# Reading a Helical Face: Swaps on a Minibinder for a DUF1330 Protein

A phenylalanine on a target helix offers its aromatic ring to any binder that can cover it. Nearby lie an alanine and a histidine, then a strand surface rich in non-polar side chains. Further along the helix the character changes to charge, with an arginine among glutamates. The target is a bacterial DUF1330 domain-containing protein, and the binder is a 72-residue minibinder.

Target sequence: MGQVNKDKAALAAMAAGDLGEPVVMLNLLRYREAAGDGAGVDGLTGREAYEAYGRAFAKLHPRFGGEPVWMGRALNSIIGDEEWDVVMLVRYPARRQFVDMMRDPEYLAIAPIRAAALADSRLIEMTQLLPKA

Starting binder: ELEFTPENPGAYLWYMRFNIALRIDDPERPLTPEEIERAKVDLPALLAEVKRTKGEDSPSYQIVEYALRRLQ

Folding the sequences together gives this model.
């Protein structure tokens, strides 16, 4: 079973940090072939279900504050045996905004769509070492 | 399906990334001709709004500009 749901202890550790500090979240995504059951996306492919998640997320986004700062399609794993489809970096002006999003009831209502779309994922908190020009 | 309006530029920007940009040059889930034609109408309007609010050097501007160029 792939990792598609948040780790509550890790989110709590993030919330215990400096909530005003900017963060960049690394997203690694691998689509399911067929979407999982129970989120209203039965019969769709994983890619189609992720598009449905994206539409639902777009309606909520204005209050969460994140900005994708990089997007790429993963092609080959030159070292390691993990395979990914998409890499995204999303910057939040403050850690609080990401933590509040992950706990928001309206986000929690759509998170199952994302879980149904993905065979595996990573969502990793990062600090930026070099500024983007 | 979302359409660009003056009231939804932030929502449309995320929609574009998830539903248009991820499918550019995707051999498994390409954009349909209808989706391309709608994007050709909506992306120039989005690009102008992103330029005004975030500037031409912003990552958002660069992503929208890339998408628009690839669809032409």
């Amino acid at each position: 079973m792939g990792q598609v749901n948040k780790d509550k202890a890790a989110l709590a550790a993030m919330a215990a940090g400096d909530l005003g500090e900017p963060v960049v979240m690394l997203n690694l995504l691998r689509y399911r072939e067929a979407a999982g059951d129970g989120a209203g996306v039965d019969g769709l492919t994983g890619r189609e279900a992720y598009e449905a998640y994206g539409r639902a997320f777009a309606k909520l986004h204005p209050r969460f504050g994140g900005e994708p700062v990089w997007m790429g399609r993963a092609l080959n794993s030159i070292i390691g045996d993990e395979e990914w489809d998409v890499v995204m970096l999303v910057r939040y002006p403050a850690r609080r905004q990401f933590v509040d999003m992950m706990r928001d009831p309206e986000y929690l209502a759509i998170a199952p769509i994302r879980a149904a779309a993905l065979a595996d994922s990573r969502l990793i908190e990062m600090t930026q070492l070099l500024p983007k020009a | 399906e979302l359409e660009f309006t003056p009231e939804n530029p932030g929502a449309y920007l995320w929609y574009m990334r998830f539903n248009i940009a991820l499918r550019i040059d995707d051999p498994e889930r390409p954009l349909t001709p209808e989706e391309i034609e709608r994007a050709k109408v909506d992306l120039p309007a989005l690009l102008a709004e992103v330029k005004r609010t975030k500037g031409e050097d912003s990552p958002s501007y660069q992503i929208v500009e890339y998408a628009l160029r690839r669809l032409q």

Every structure and outcome here is computed by a prediction model; no assay has measured any of it.

The phenylalanine is target F57. In the starting model, binder helix 1 lays W14 and F18 against it, while L22 reaches target Y50, M71 and V86. Binder D26, E28 and R29 meet the charged stretch around target R47, E48 and E51. On helix 3, P59 and S60 meet target V69 and E67. This design is the first reference; a mutant replaces it only if it is predicted to bind better.

## 1. R17K/L22R/D26Y

What happens when two helix 1 positions and one loop position change together? The mutant is predicted to bind far more weakly, so the reference stays. Before the swaps, R17 packs against target P68 and M71, L22 sits among Y50, M71 and V86, and D26 forms a salt bridge with R47. Afterwards none of the three new side chains is placed confidently. One likely factor is the loss of D26's negative charge opposite R47, though the trio cannot be separated.

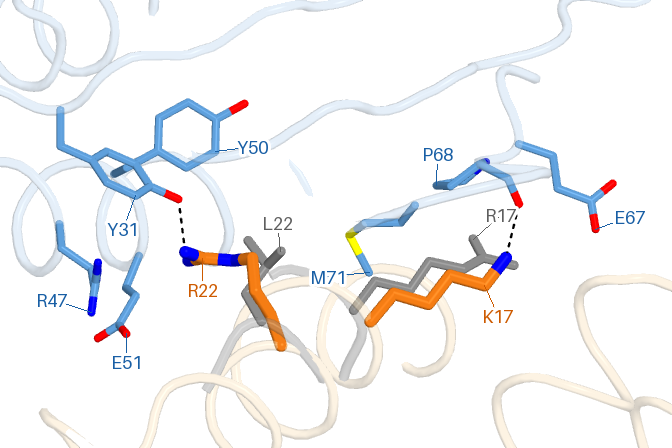
Binder swaps L22R and R17K near target Y50, M71 and P68, with the old side chains gray, the new ones orange and the target's residues blue. Dashes in these pictures mark polar contacts in a single prediction; the description keeps to bonds found in a majority of the models.

## 2. L2I/W14M/R17V

Can smaller or less polar side chains serve along this face? This mutant outperforms the reference in silico and becomes the new reference. M14 still covers target F57, A58, H61 and P68, but gives up W14's hydrogen bond to H61. V17 keeps R17's contacts with P68 and M71, and I2, in the loop before helix 1, now packs against K59. A plausible reason is that valine suits those non-polar neighbors better than a charged arginine, but the swaps arrive together and share the credit.

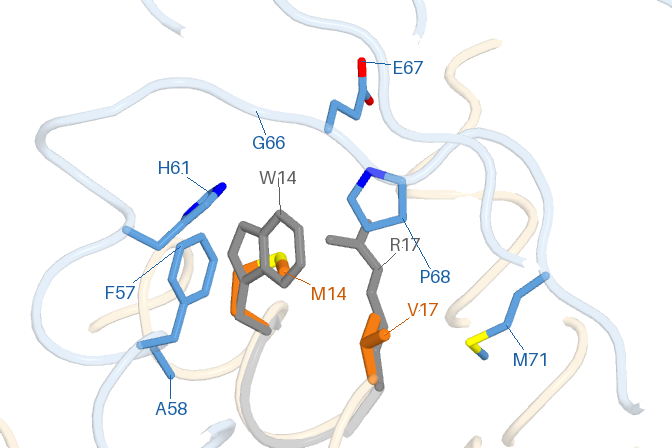
Binder swaps W14M and R17V beside target F57, H61, P68 and M71.

## 3. F18N/R23H/P59W

How does the reference respond to a polar residue at 18, a histidine at 23 and a large aromatic at 59? It is by far the better predicted binder, and it stays. N18 makes only glancing contact where F18 packed against target Y50, G54 and F57. H23 keeps a hydrogen bond to E51 but not R23's salt bridge. W59, on helix 3, actually gains neighbors, including R91 and K132. Losing non-polar cover around F57 may outweigh that gain, although no single swap can be blamed.

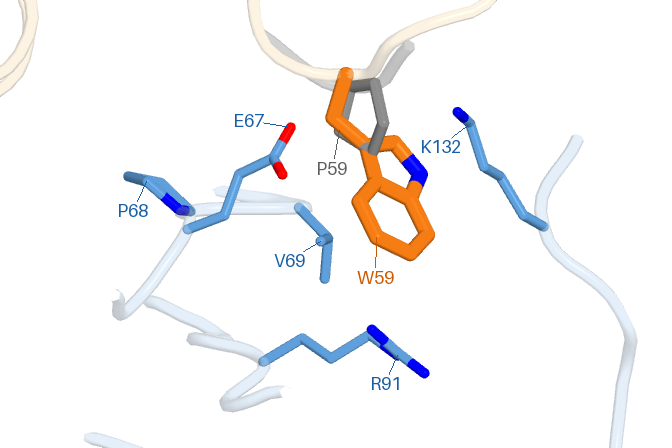
Binder swap P59W near target E67, V69, R91 and K132.

## 4. R29L

What does the loop lose or gain if R29 becomes leucine? The predicted effect is negative, and the reference is kept. R29 packs on target R47, E48 and E51 and forms a salt bridge with E51. L29 still lies against R47 and E48, but its contact with E51 is gone. Since this swap stands alone, the result bears directly on position 29: leucine has no charge to offer the glutamates, which probably explains the drop.

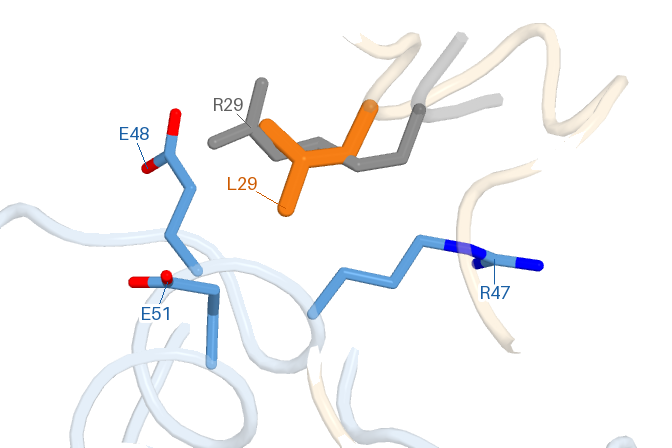
Binder swap R29L near target R47, E48 and E51.

## 5. M14A/P59V/I63V

Can three contact residues be trimmed or reshaped at once? The mutant underperforms badly in silico, leaving the reference in place. A14 still reaches target A58 and H61 but no longer F57 or P68. On helix 3, V59 trades E67 for P68 while holding V69, and V63 loses I63's steady contact with P68. The smaller side chains at 14 and 63 probably leave non-polar surface uncovered; how much each swap costs remains unknown.

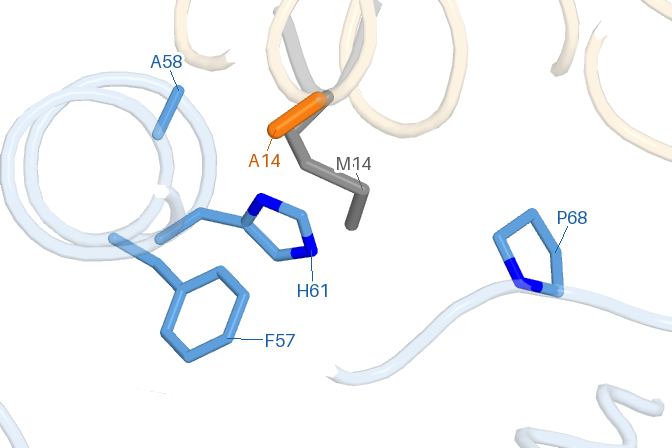
Binder swap M14A near target F57, A58, H61 and P68.

## 6. M14N

What if position 14 alone turns polar? The mutant is a poorer predicted binder, so methionine remains in the reference. M14 packs firmly on target F57, A58, H61 and P68, whereas N14 only grazes F57, H61 and G66. Small gains appear elsewhere, with I2 meeting A58 and A21 meeting M71. They do not make up the difference, perhaps because a short polar side chain is a weak match for an aromatic ring and its non-polar neighbors.

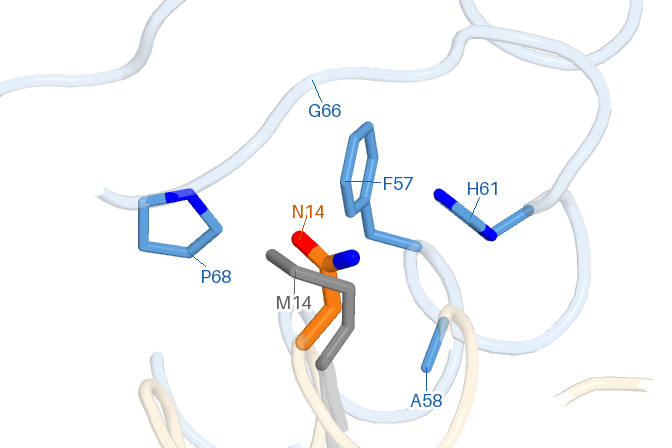
Binder swap M14N near target F57, A58, H61 and P68.

## 7. D25E/P59K

Does a longer acid in the loop, paired with a lysine on helix 3, help or hurt? This pair is predicted to bind more weakly, and the reference holds. Residue 25 merely brushes target R73 both before and after, so its contacts say little. At 59, proline packs on E67 and V69, while lysine keeps only V69. A charged side chain may be a poorer partner for that valine, but the pairing leaves the cause open.

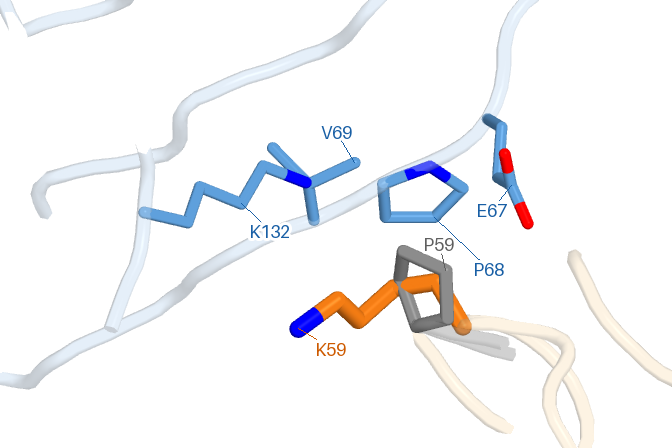
Binder swap P59K near target E67, V69 and K132.

## 8. F18Y/N19H/R23E

Would a hydroxyl on the ring at 18, a histidine at 19 and a reversed charge at 23 be tolerated? The reference is the far stronger predicted binder and carries on. It has F18 against target Y50, G54 and F57, N19 hydrogen-bonded to R55, and R23 in a salt bridge with E51. None of the replacements settles into a confident position. Putting a glutamate where R23 faced E51 likely brings repulsion, though the other two swaps may contribute.

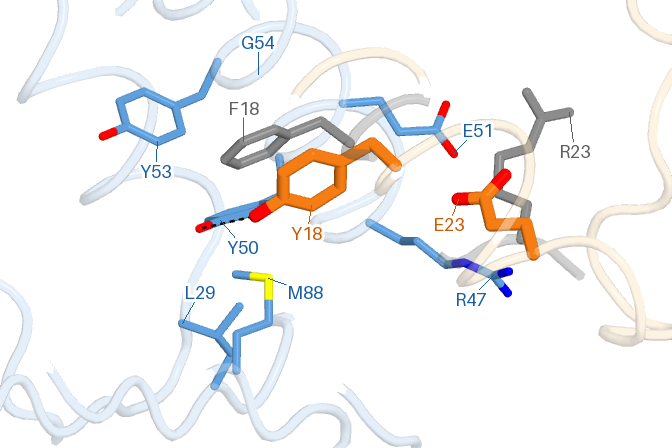
Binder swaps F18Y and R23E near target Y50, E51 and G54.

## 9. A11V/F18L

What follows when helix 1 gains bulk at 11 and exchanges its aromatic at 18 for leucine? The predicted effect is positive, and this mutant becomes the reference. A11 only skims target A58 and P62; V11 packs on both and on K59. L18 keeps G54 and F57, adds M88 and releases Y50. The larger non-polar side chain at 11 probably helps, but the pair must share the credit. Contacts from F4 to A58 and N19 to R55 disappear along the way.

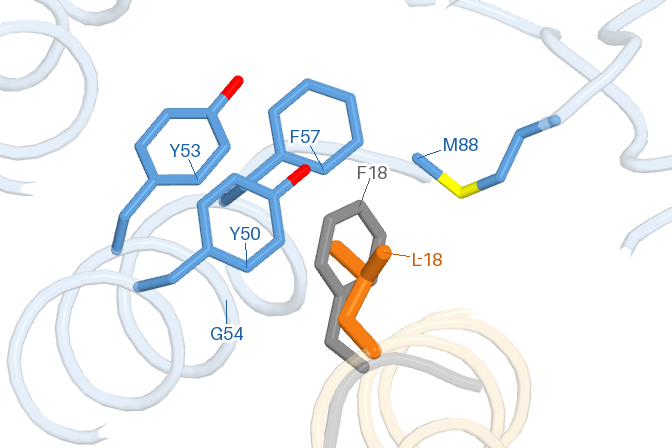
Binder swap F18L near target Y50, G54, F57 and M88.

## 10. I2D/M14N/R23Y

How does the reference fare with an acid at 2, asparagine at 14 and tyrosine at 23? The mutant is predicted to bind far more weakly and is set aside. D2 loses I2's steady contact with target K59, and N14 keeps A58 but not F57, H61 or P68. Y23 gains a hydrogen bond to target Y31 yet gives up the salt bridge with E51. Reduced non-polar cover at 14 is one probable cause among three entangled swaps.

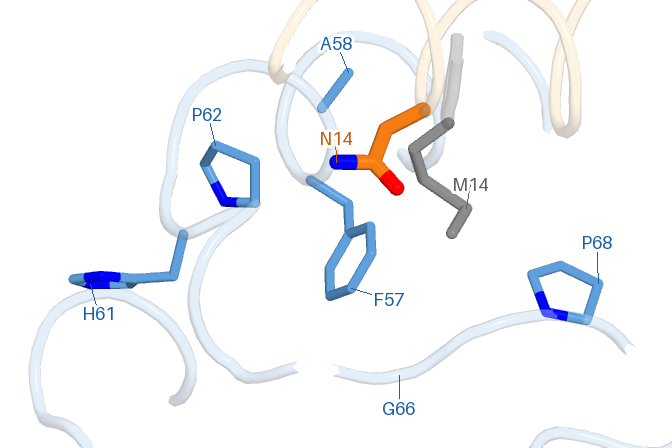
Binder swap M14N near target F57, A58, H61 and P68.

## 11. V11A/A21V

Can bulk move from position 11 to position 21 on the same helix? The reference comes out far ahead in the prediction and is retained. A11 returns to a light touch on target A58 and P62, without K59. V21 does pack on M71, which A21 barely reached. Elsewhere, L18 loses F57 and I63 loses V69. The lost bulk at 11 may matter more than the gain at 21, but the paired swaps cannot prove it.

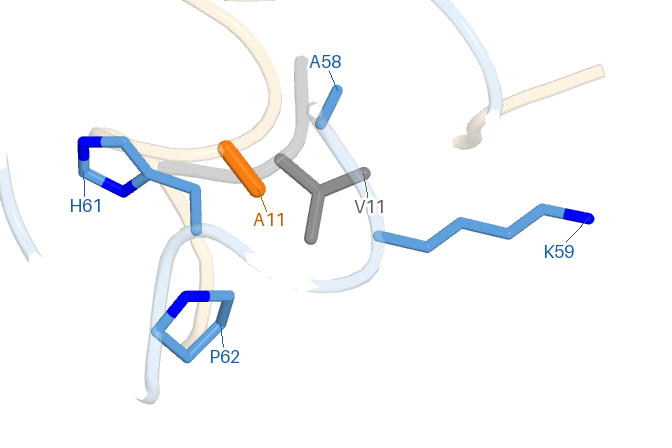
Binder swap V11A near target A58, K59 and P62.

## 12. L18D

What does a lone negative charge do at position 18? It makes a poorer predicted binder, so leucine stays in the reference. L18 packs on target G54, F57 and M88, while D18 retains only G54. N19 picks up hydrogen bonds to R55 and to the backbone of E51, but these do not rescue the mutant. The likely reason is that a charged carboxylate gains little beside a phenylalanine and a methionine.

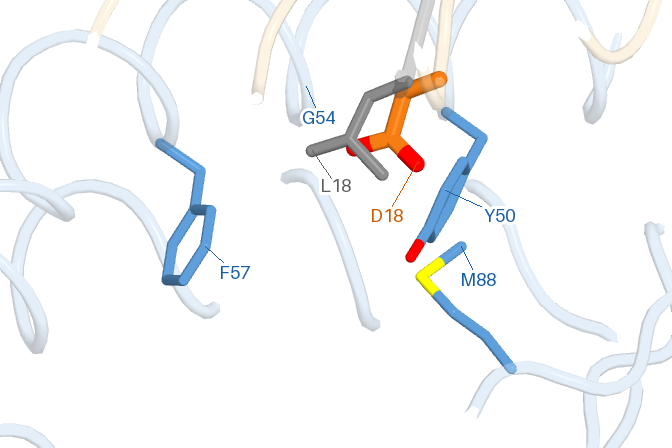
Binder swap L18D near target G54, F57 and M88.

## 13. E28R

What changes when the loop glutamate at 28 becomes arginine? The mutant underperforms by a wide margin in silico, and the reference is unchanged. E28 packs against target R47, and R28 still does. The difference is charge: a negative side chain beside a positive one becomes two positives close together. Repulsion is the natural inference, and here no second swap confuses the reading.

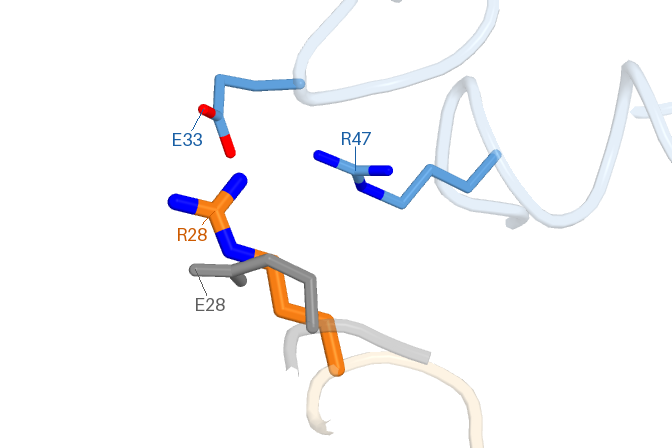
Binder swap E28R near target E33 and R47.

## 14. L18E

Might a longer acid at 18 behave differently from aspartate? It too is a poorer predicted binder, this time by a large margin, and the reference remains. E18 keeps target M88 but loses G54 and F57. L13 gains P68, while L22 drops Y50 and P59 drops E67. As with L18D, a charge facing largely non-polar neighbors is the probable problem; the extra length brings no predicted relief.

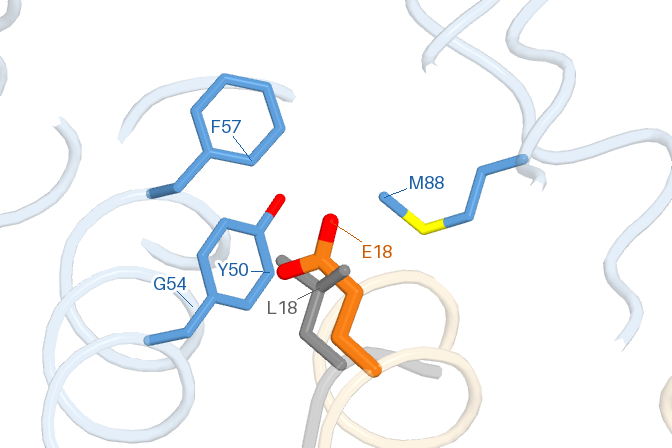
Binder swap L18E near target G54, F57 and M88.

## 15. Y15F/R23L/I63F

Do three swaps toward less polar or larger side chains shift the prediction? Essentially not: the mutant ranks level with the reference, which is therefore kept. F15 still packs on target R55. L23 stays against E51 without the salt bridge, and F63 extends I63's contacts with P68 and V69 to W70 and M71. Perhaps the added non-polar contact offsets the lost charge pair, though a combined result cannot show which effects cancel.

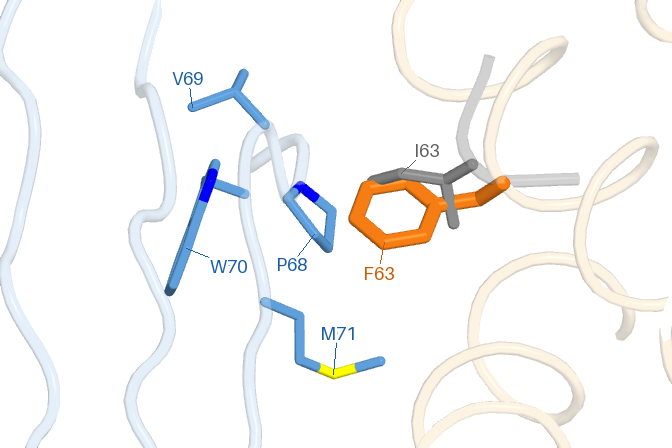
Binder swap I63F near target P68, V69, W70 and M71.

## 16. L22P

What does proline do in place of L22 on helix 1? The mutant outperforms the reference in silico and takes its place. P22 still packs on target M71 but leaves Y50 and V86; its backbone hydrogen-bonds to R47 as well as R73. F4 gains R55 and K59. Against that, R23 loses its salt bridge with E51, and R29 now has R47's like charge nearby. The additional backbone bond may help, but the mixed contacts do not fully explain the gain.

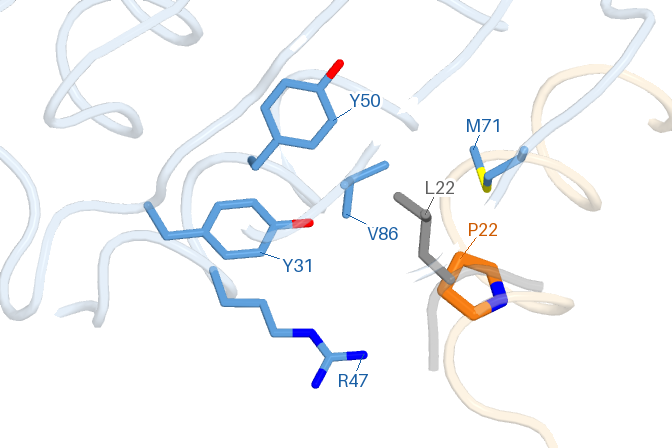
Binder swap L22P near target R47, Y50, M71 and V86.

## The resulting design

The overall best is this mutant, which carries L2I, A11V, W14M, R17V, F18L and L22P. It is predicted to bind far more tightly than the starting binder, and its modelled interface is confident.

Final binder: EIEFTPENPGVYLMYMVLNIAPRIDDPERPLTPEEIERAKVDLPALLAEVKRTKGEDSPSYQIVEYALRRLQ

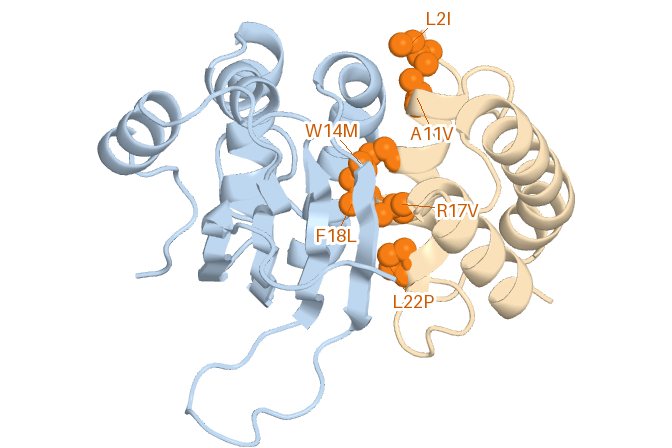
The whole final complex, with the target pale blue, the binder pale orange and the side chains that differ from the start shown as orange spheres.

## What this target wants from a binder

The predictions favor a non-polar helix 1 against target F57, A58, P68 and M71. Position 14 wants a sizeable non-polar side chain: methionine serves, and asparagine alone weakens the prediction. Position 18 favors leucine, and both acids tested alone there are harmful. Valine at 11 and 17 appears in improved mutants, but always with other swaps, so its own share is uncertain. Proline at 22 is favored on its own, for reasons the contacts only partly reveal.

Around target R47, E48 and E51, charge should be matched. Keep arginine at 29 to face the glutamates, and avoid a positive charge at 28 beside R47. D26 pairs with R47 in the final model, although its replacement was tried only within a trio. Position 23 is less clear: its salt bridge is absent from both the level-ranking trio and the final design.

On helix 3, P59 and S60 meet target V69 and E67. Every replacement tried at 59 belongs to a weaker mutant, always alongside other swaps, so keeping proline is the cautious choice. More contacts do not guarantee a better prediction; what they favor is side chains whose size and charge suit their neighbors.